# Sequence edits in a minibinder against a Lactobacillaceae transcriptional regulator

The target was a transcriptional regulator from Lactobacillaceae.

Target sequence: MVKRRTLTREKVLVQANQLITEHGIDHLTIRELATALDVRPQSIYNYVSSLNDLVDQVGLDFVQRLGERLLEQLVGLAGNQALMVFAREMRRTCQQQPQLAMRLLNPSELADLTRTHAALVTLYRRMFASLHLEDHGQTRLAEVTLYRSALFGFIVQELGGFLRGTPAQLDQRFDQTMQLAIDQLPV

Starting binder sequence: MSKMTIEEFEELLRSYPVFSSRVVDKIIEFLRSRGEISSEELRRYFKYNPGFSLLLYFEGGEEVERRI

Predicted starting complex, target first:
């Protein structure tokens, strides 16, 4: 094999995601990542300043992928349809990378991931502002809190193994749960 | 710019690599199904349509809004 490998930030993040899938996020290290990419650990540090920064960049990529899926699904939708699509895409994205999702759904862990946290806040703000459901608006705060609580609570319970049923049964329960929360919103 | 055609808006979106061809195709297909769209209507989509509003999350999206 004479083909040279050129390291990029994208290759670092792709490999980090593969390691999270294969070995779990608690086992992710700079050394393991460097080994998988066939580079010295020093080369990884050209792209990240620490393991926490690596996880933050992986989390930011997760939010970016969620945003891209939302763009594809939300064009032409408004109101309650958009809220259901948002909920379904959030759940789907979490199911595709469950160990990362559990880290991002833990408030104490997310607080240490500054860029990921800011990206999630921005994504939610853009979504809810366009529906006139601002988090800081007094008339809609409780209903938005109910929606967000139902969404994250269902996903956390599902990823944690607390919900039993076939995949089809859980899909239906998710939709029913979210529809109940959405029904409380004024559009 | 006081008036922008759907074709001009398409060219603007495609000039930003962050917006995938699939996303741009869906946006343009939606706009064509509505017929001719004024700049005012495009600005309203950015304010009131979640799909268009999410463009503002991505790098370049605010510039796209500014140019319509």
């Amino acid at each position: 094999m004479v083909k040279r490998r050129t390291l990029t930030r994208e290759k670092v993040l792709v490999q980090a995601n593969q390691l999270i899938t294969e070995h779990g996020i608690d086992h992710l290290t700079i050394r393991e990542l460097a080994t998988a990419l066939d580079v010295r650990p020093q080369s990884i540090y050209n792209y990240v300043s620490s393991l926490n920064d690596l996880v933050d960049q992986v989390g930011l990529d997760f939010v970016q992928r969620l945003g891209e899926r939302l763009l594809e699904q939300l064009v032409g939708l408004a109101g309650n349809q958009a809220l259901m699509v948002f909920a379904r895409e959030m759940r789907r994205t979490c199911q595709q990378q469950p160990q990362l999702a559990m880290r991002l759904l833990n408030p104490s862990e997310l607080a240490d991931l500054t860029r990921t946290h800011a990206a999630l806040v921005t994504l939610y703000r853009r979504m809810f502002a366009s529906l006139h459901l601002e988090d800081h608006g007094q008339t809609r705060l409780a209903e938005v809190t109910l929606y967000r609580s139902a969404l994250f609570g269902f996903i956390v319970q599902e990823l944690g193994g607390f919900l039993r049923g076939t995949p089809a049964q859980l899909d239906q329960r998710f939709d029913q749960t979210m529809q109940l929360a959405i029904d409380q919103l004024p559009v | 710019m006081s008036k922008m055609t759907i074709e001009e808006f398409e060219e603007l979106l495609r000039s930003y690599p962050v917006f995938s061809s699939r996303v741009v195709d869906k946006i343009i297909e939606f706009l064509r199904s509505r017929g001719e769209i004024s700049s005012e209507e495009l600005r309203r989509y950015f304010k009131y349509n979640p799909g268009f509003s999410l463009l503002l999350y991505f790098e370049g999206g605010e510039e796209v809004e500014r140019r319509i």

All structures and binding outcomes described here came from computation rather than measurement.

## Trial 1: p.Lys26Glu + p.Asn49His

Predicted binding was much weaker with p.Lys26Glu + p.Asn49His, and the starting binder remained the parent sequence. Binder Lys26 had rested against target Glu72, while binder loop residue Asn49 had only grazed the target. A glutamate facing Glu72 may have been repelled, but the variant could not be placed reliably, and neither edit was tested alone.

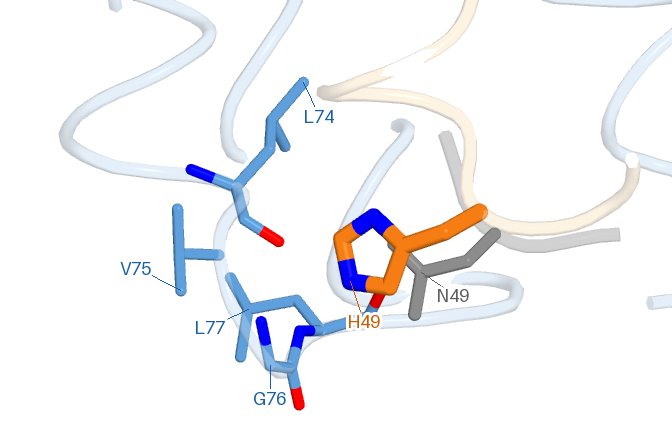
Binder p.Asn49His near target Leu74, Val75, Gly76 and Leu77, with the old side chain gray, the new one orange and target residues blue. Throughout, dashed lines are the polar contacts of just the one model drawn; the text counts only contacts that most of the models share.

## Trial 2: p.Phe30Met + p.Phe58His + p.Glu62Asp

The combination p.Phe30Met + p.Phe58His + p.Glu62Asp was predicted to be severely damaging and was discarded. In the parent sequence, Phe30 covered target Val75 and Gly76, Phe58 lay across target Gln64, Gly67, Glu68 and Leu71, and Glu62 formed a salt bridge with target Arg126. No dependable bound structure emerged. Replacing the nonpolar rings or shortening the acidic side chain could each have contributed.

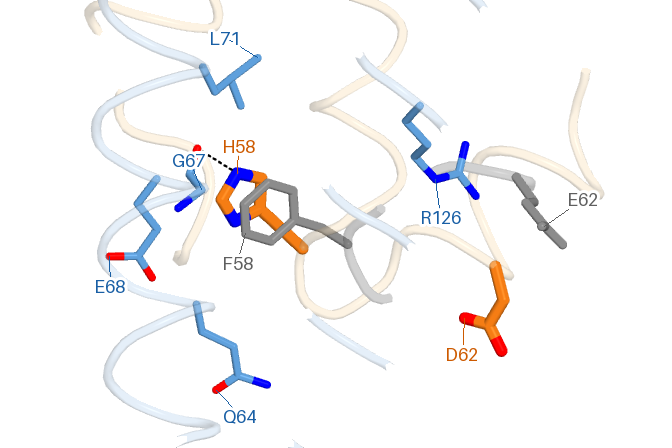
Binder p.Phe58His + p.Glu62Asp with target Gln64, Gly67, Glu68, Leu71 and Arg126.

## Trial 3: p.Leu55Tyr

The edit p.Leu55Tyr weakened predicted binding and was not kept. Binder Leu55 had made a hydrophobic contact with target Leu71. A bulkier ring bearing a hydroxyl may have fitted poorly there, although the variant's position on the target was uncertain.

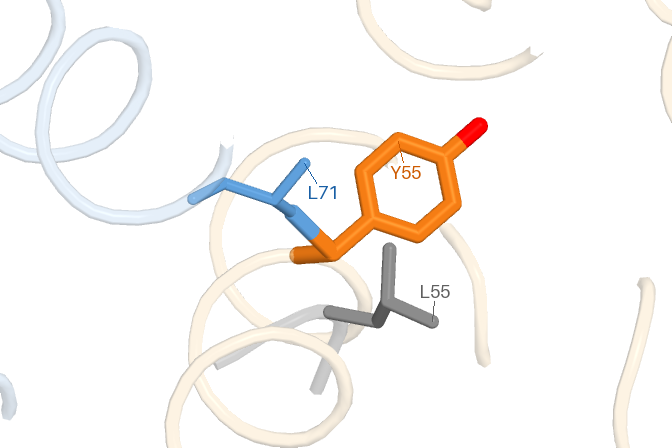
Binder p.Leu55Tyr beside target Leu71.

## Trial 4: p.Gly51Ala + p.Ser53Gln

With p.Gly51Ala + p.Ser53Gln, predicted binding was stronger, and the variant became the parent sequence. Binder Ala51 packed against target Leu74 and Val75, which glycine had scarcely reached. Binder Ser53 had hydrogen-bonded to the backbone of target Arg126; Gln53 both hydrogen-bonded to that residue and lay against it. Nearby, binder Pro50 exchanged target Leu131 for Ser130. The added packing may explain the gain, as may the greater helix propensity of both new residues.

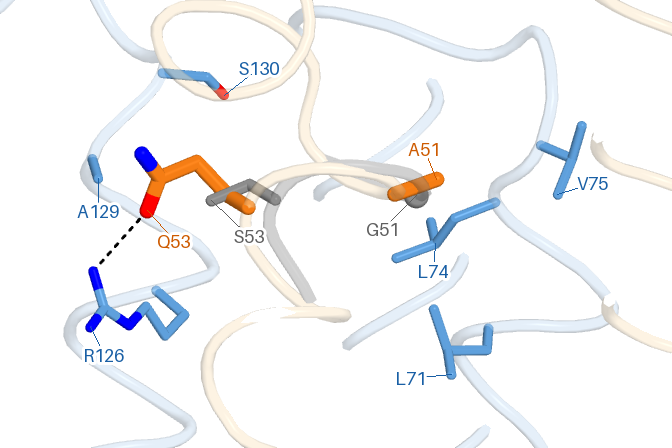
Binder p.Gly51Ala + p.Ser53Gln with target Leu71, Leu74, Val75, Arg126, Ala129 and Ser130.

## Trial 5: p.Val23Ile + p.Ile27Val + p.Gln53Met

Predicted binding became far weaker with p.Val23Ile + p.Ile27Val + p.Gln53Met, so the parent sequence was retained. Binder Val23 had contacted target Leu71 and Glu72, and binder Ile27 had brushed target Val75. Methionine lacks the amide with which binder Gln53 could hydrogen-bond to target Arg126. That loss was one possible cause, but the edits were not separated and no reliable complex was obtained.

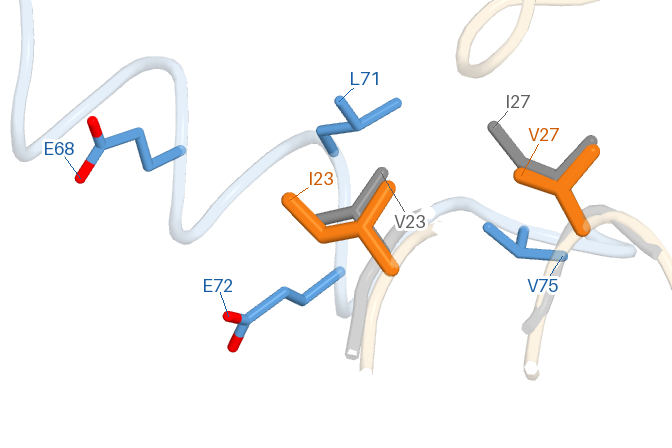
Binder p.Val23Ile + p.Ile27Val near target Glu68, Leu71, Glu72 and Val75.

## Trial 6: p.Tyr57Phe

The single edit p.Tyr57Phe was predicted to be advantageous and was carried forward. Binder Phe57 kept the tyrosine's contacts with target Ala119, Thr122 and Leu123 and added target Val63 and Gln64. Removing the hydroxyl probably let the ring settle more fully into this largely nonpolar site.

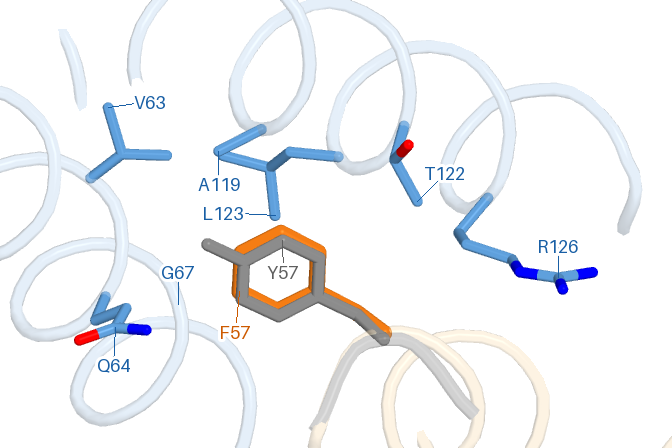
Binder p.Tyr57Phe among target Val63, Gln64, Ala119, Thr122 and Leu123.

## Trial 7: p.Val18Thr + p.Val23Met + p.Glu29Asp

Stronger predicted binding followed p.Val18Thr + p.Val23Met + p.Glu29Asp, and all three entered the parent sequence. Binder Met23 contacted target Glu68 and Leu71, where valine had met Leu71 and Glu72. Target Leu71 also gained binder Ile27 and lost binder Phe58, while binder Lys26 lost a hydrogen bond to the target Glu72 backbone. Binder positions 18 and 29 made no persistent contact before or after. Repacking around the longer, flexible methionine was therefore a plausible cause, though its effect was not isolated.

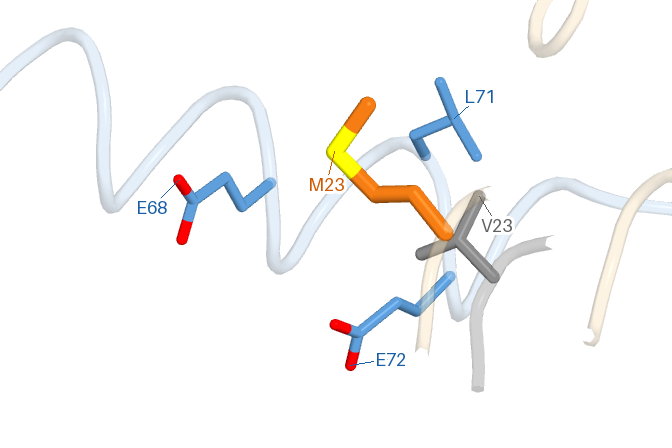
Binder p.Val23Met with target Glu68, Leu71 and Glu72.

## Trial 8: p.Arg22Tyr + p.Tyr48Phe

The pair p.Arg22Tyr + p.Tyr48Phe was predicted to be highly damaging and was dropped. Binder Tyr22 still touched target Glu72 but could not replace the arginine's salt bridge. Binder Phe48, like the tyrosine before it, lay against target His132. The lost charge pair was the more evident explanation, although removal of the Tyr48 hydroxyl may also have mattered.

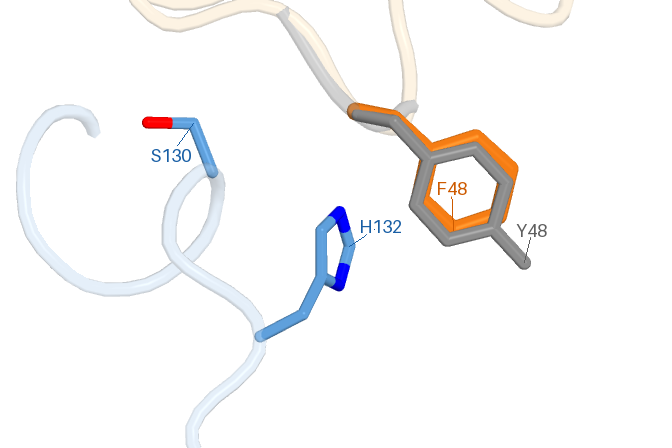
Binder p.Tyr48Phe near target Ser130 and His132.

## Trial 9: p.Lys26Leu + p.Leu54Val

Under p.Lys26Leu + p.Leu54Val, predicted binding was weaker, leaving the parent sequence unchanged. Binder Leu26 stayed against target Glu72 but offered no complementary charge. Binder Val54 kept target Leu71 and traded target Leu70 for Gly67. Valine is shorter than leucine and less suited to helices, so either edit could have been responsible.

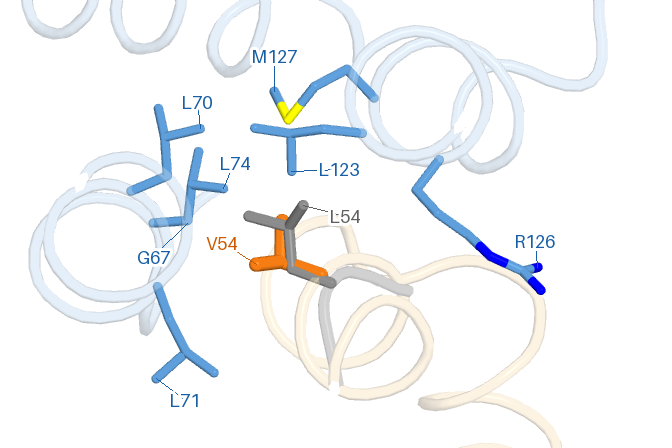
Binder p.Leu54Val among target residues including Gly67, Leu70 and Leu71.

## Trial 10: p.Asn49Gln + p.Glu59Lys

The edits p.Asn49Gln + p.Glu59Lys were predicted to be advantageous and joined the parent sequence. Both lay in binder loops. Asn49 had skimmed target Ser130, and Gln49 added equally faint contacts with target Gly76 and Leu77; neither residue at binder position 59 engaged the target steadily. These contacts did not explain the gain.

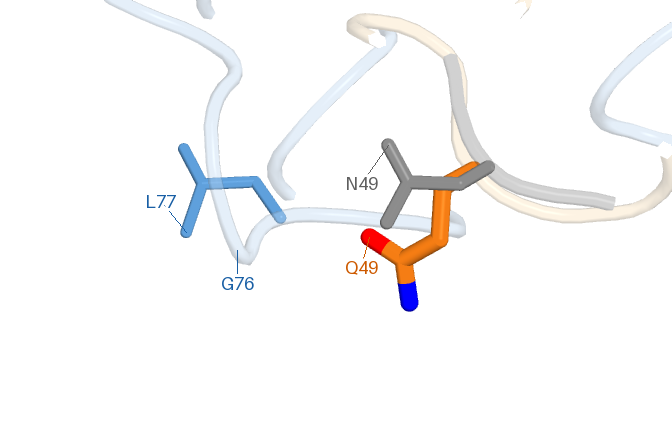
Binder p.Asn49Gln beside target Gly76 and Leu77.

## Trial 11: p.Gln49Leu

On its own, p.Gln49Leu made predicted binding much weaker, and glutamine was retained. Binder Leu49 remained peripheral, lightly touching target Leu77, Ala78 and Ser130. Binder Leu54 gained target Met127, while binder Phe57 lost target Val63. Such modest shifts hardly accounted for so large an effect; this loop position may prefer a polar amide to a hydrophobic side chain.

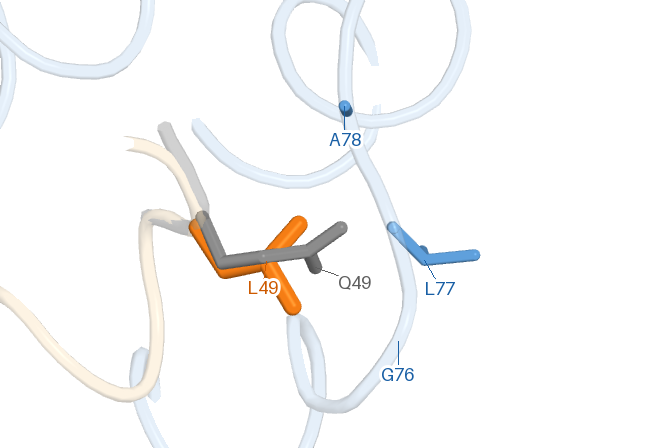
Binder p.Gln49Leu near target Gly76, Leu77 and Ala78.

## Trial 12: p.Phe30Thr

The edit p.Phe30Thr was predicted to be very damaging and was rejected. Binder Phe30 had covered target Val75 and Gly76, and without it no convincing binding arrangement was found. A small, polar threonine probably could not substitute for a broad ring lying on this target loop.

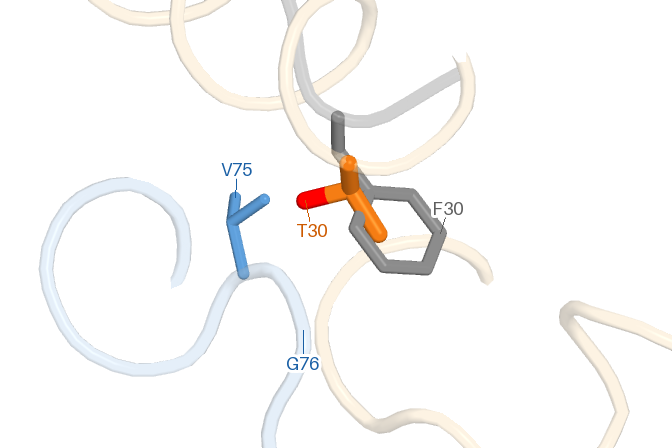
Binder p.Phe30Thr with target Val75 and Gly76.

## Trial 13: p.Met23Gln + p.Phe57Leu

Much weaker predicted binding resulted from p.Met23Gln + p.Phe57Leu, and neither edit was kept. Binder Gln23 placed a polar group by target Leu71 and shifted from target Glu68 to Glu72. Binder Leu57 held target Thr122 and Leu123 and gained Arg126, but lost Val63, Gln64 and Ala119. Binder Phe58 also lost target Gly67. Leucine appeared too small to span the site occupied by the ring, though the glutamine may have shared responsibility.

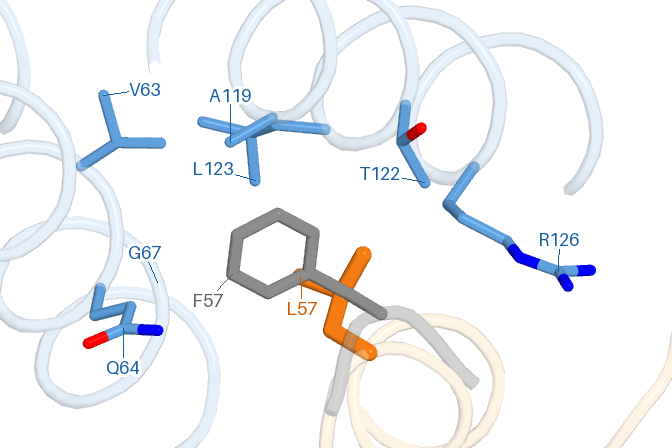
Binder p.Phe57Leu among target Val63, Gln64, Ala119, Thr122, Leu123 and Arg126.

## Trial 14: p.Leu56Glu + p.Glu62Asp

Together, p.Leu56Glu + p.Glu62Asp were predicted to be damaging, and the parent sequence stood. Binder Glu56 preserved the leucine's packing against target Arg126 and added a salt bridge to it, whereas the shorter binder Asp62 lost the bridge made by Glu62. The new charge pair apparently did not compensate for what was removed.

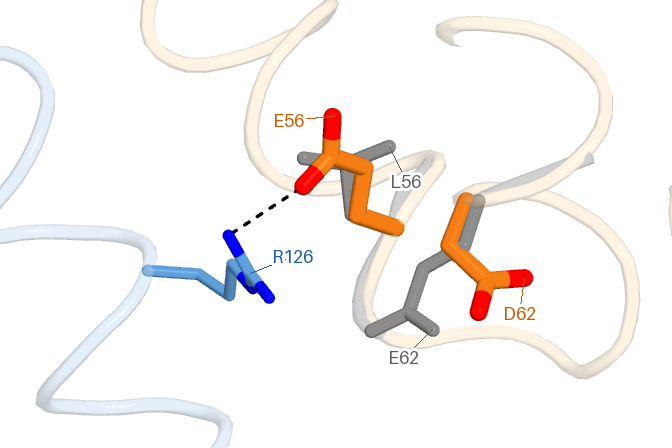
Binder p.Leu56Glu + p.Glu62Asp around target Arg126.

## Trial 15: p.Ser20Val + p.Pro50Asp

Predicted binding was far weaker for p.Ser20Val + p.Pro50Asp, which was discarded. Binder Ser20 had only approached target Glu68 and Glu72, whereas binder Pro50 had nestled among target Leu74, Ala78, Met127 and Ser130. Placing a charge in that mostly nonpolar site was a likely cause, but the paired edits and an unreliable complex left this unresolved.

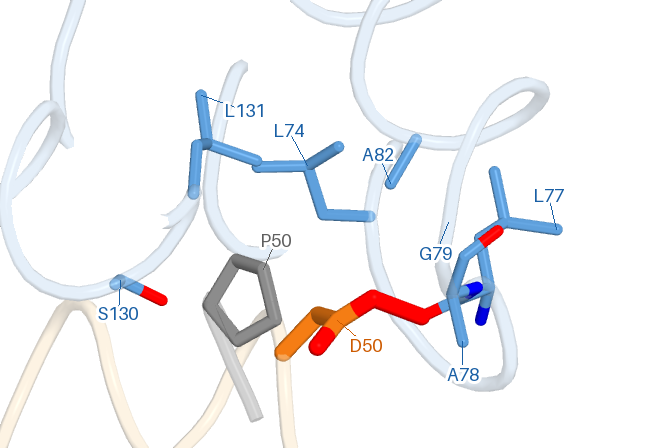
Binder p.Pro50Asp among target residues including Leu74, Ala78 and Ser130.

## Final design and target preferences

The best design arose in trial 10 and had much stronger predicted binding than the start, with a confidently modelled interface. It carried p.Val18Thr + p.Val23Met + p.Glu29Asp + p.Asn49Gln + p.Gly51Ala + p.Ser53Gln + p.Tyr57Phe + p.Glu59Lys.

Final binder sequence: MSKMTIEEFEELLRSYPTFSSRMVDKIIDFLRSRGEISSEELRRYFKYQPAFQLLLFFKGGEEVERRI

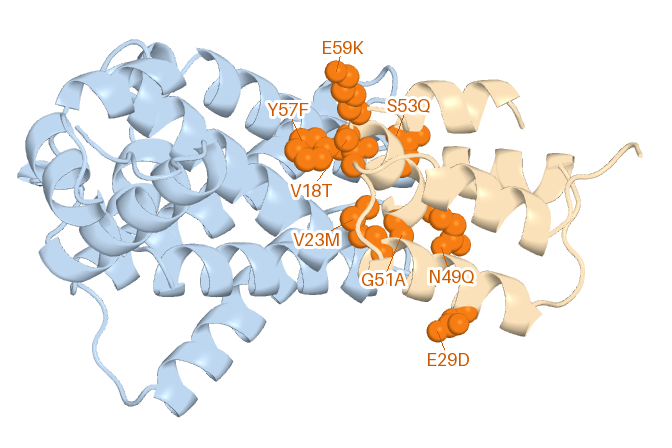
The final complex, with the target pale blue, the binder pale orange and side chains that differ from the start as orange spheres.

The predictions favored a hydrophobic center, with binder Met23, Ile27, Leu54 and Leu55 around target Leu71, and the compact binder Pro50 and Ala51 against target Leu74. Phenylalanine was preferred at binder position 30, over target Val75 and Gly76, and at position 57, between target Val63 and Leu123. The favored design also kept binder Phe58 on target Gly67 and Glu68, and binder Tyr48 on target His132. Among polar contacts, it set the basic binder Arg22 and Lys26 against target Glu72, and met target Arg126 with a hydrogen bond from binder Gln53 and a salt bridge from binder Glu62.

Single edits argued against threonine at binder position 30, leucine in place of glutamine at 49, and tyrosine at 55 or 57. Less certainly, because the edits came in combinations, the predictions disfavored removing the positive charges at 22 and 26, introducing a charge at 50, losing the hydrogen bond at 53, and shortening the side chains at 54, 57 or 62.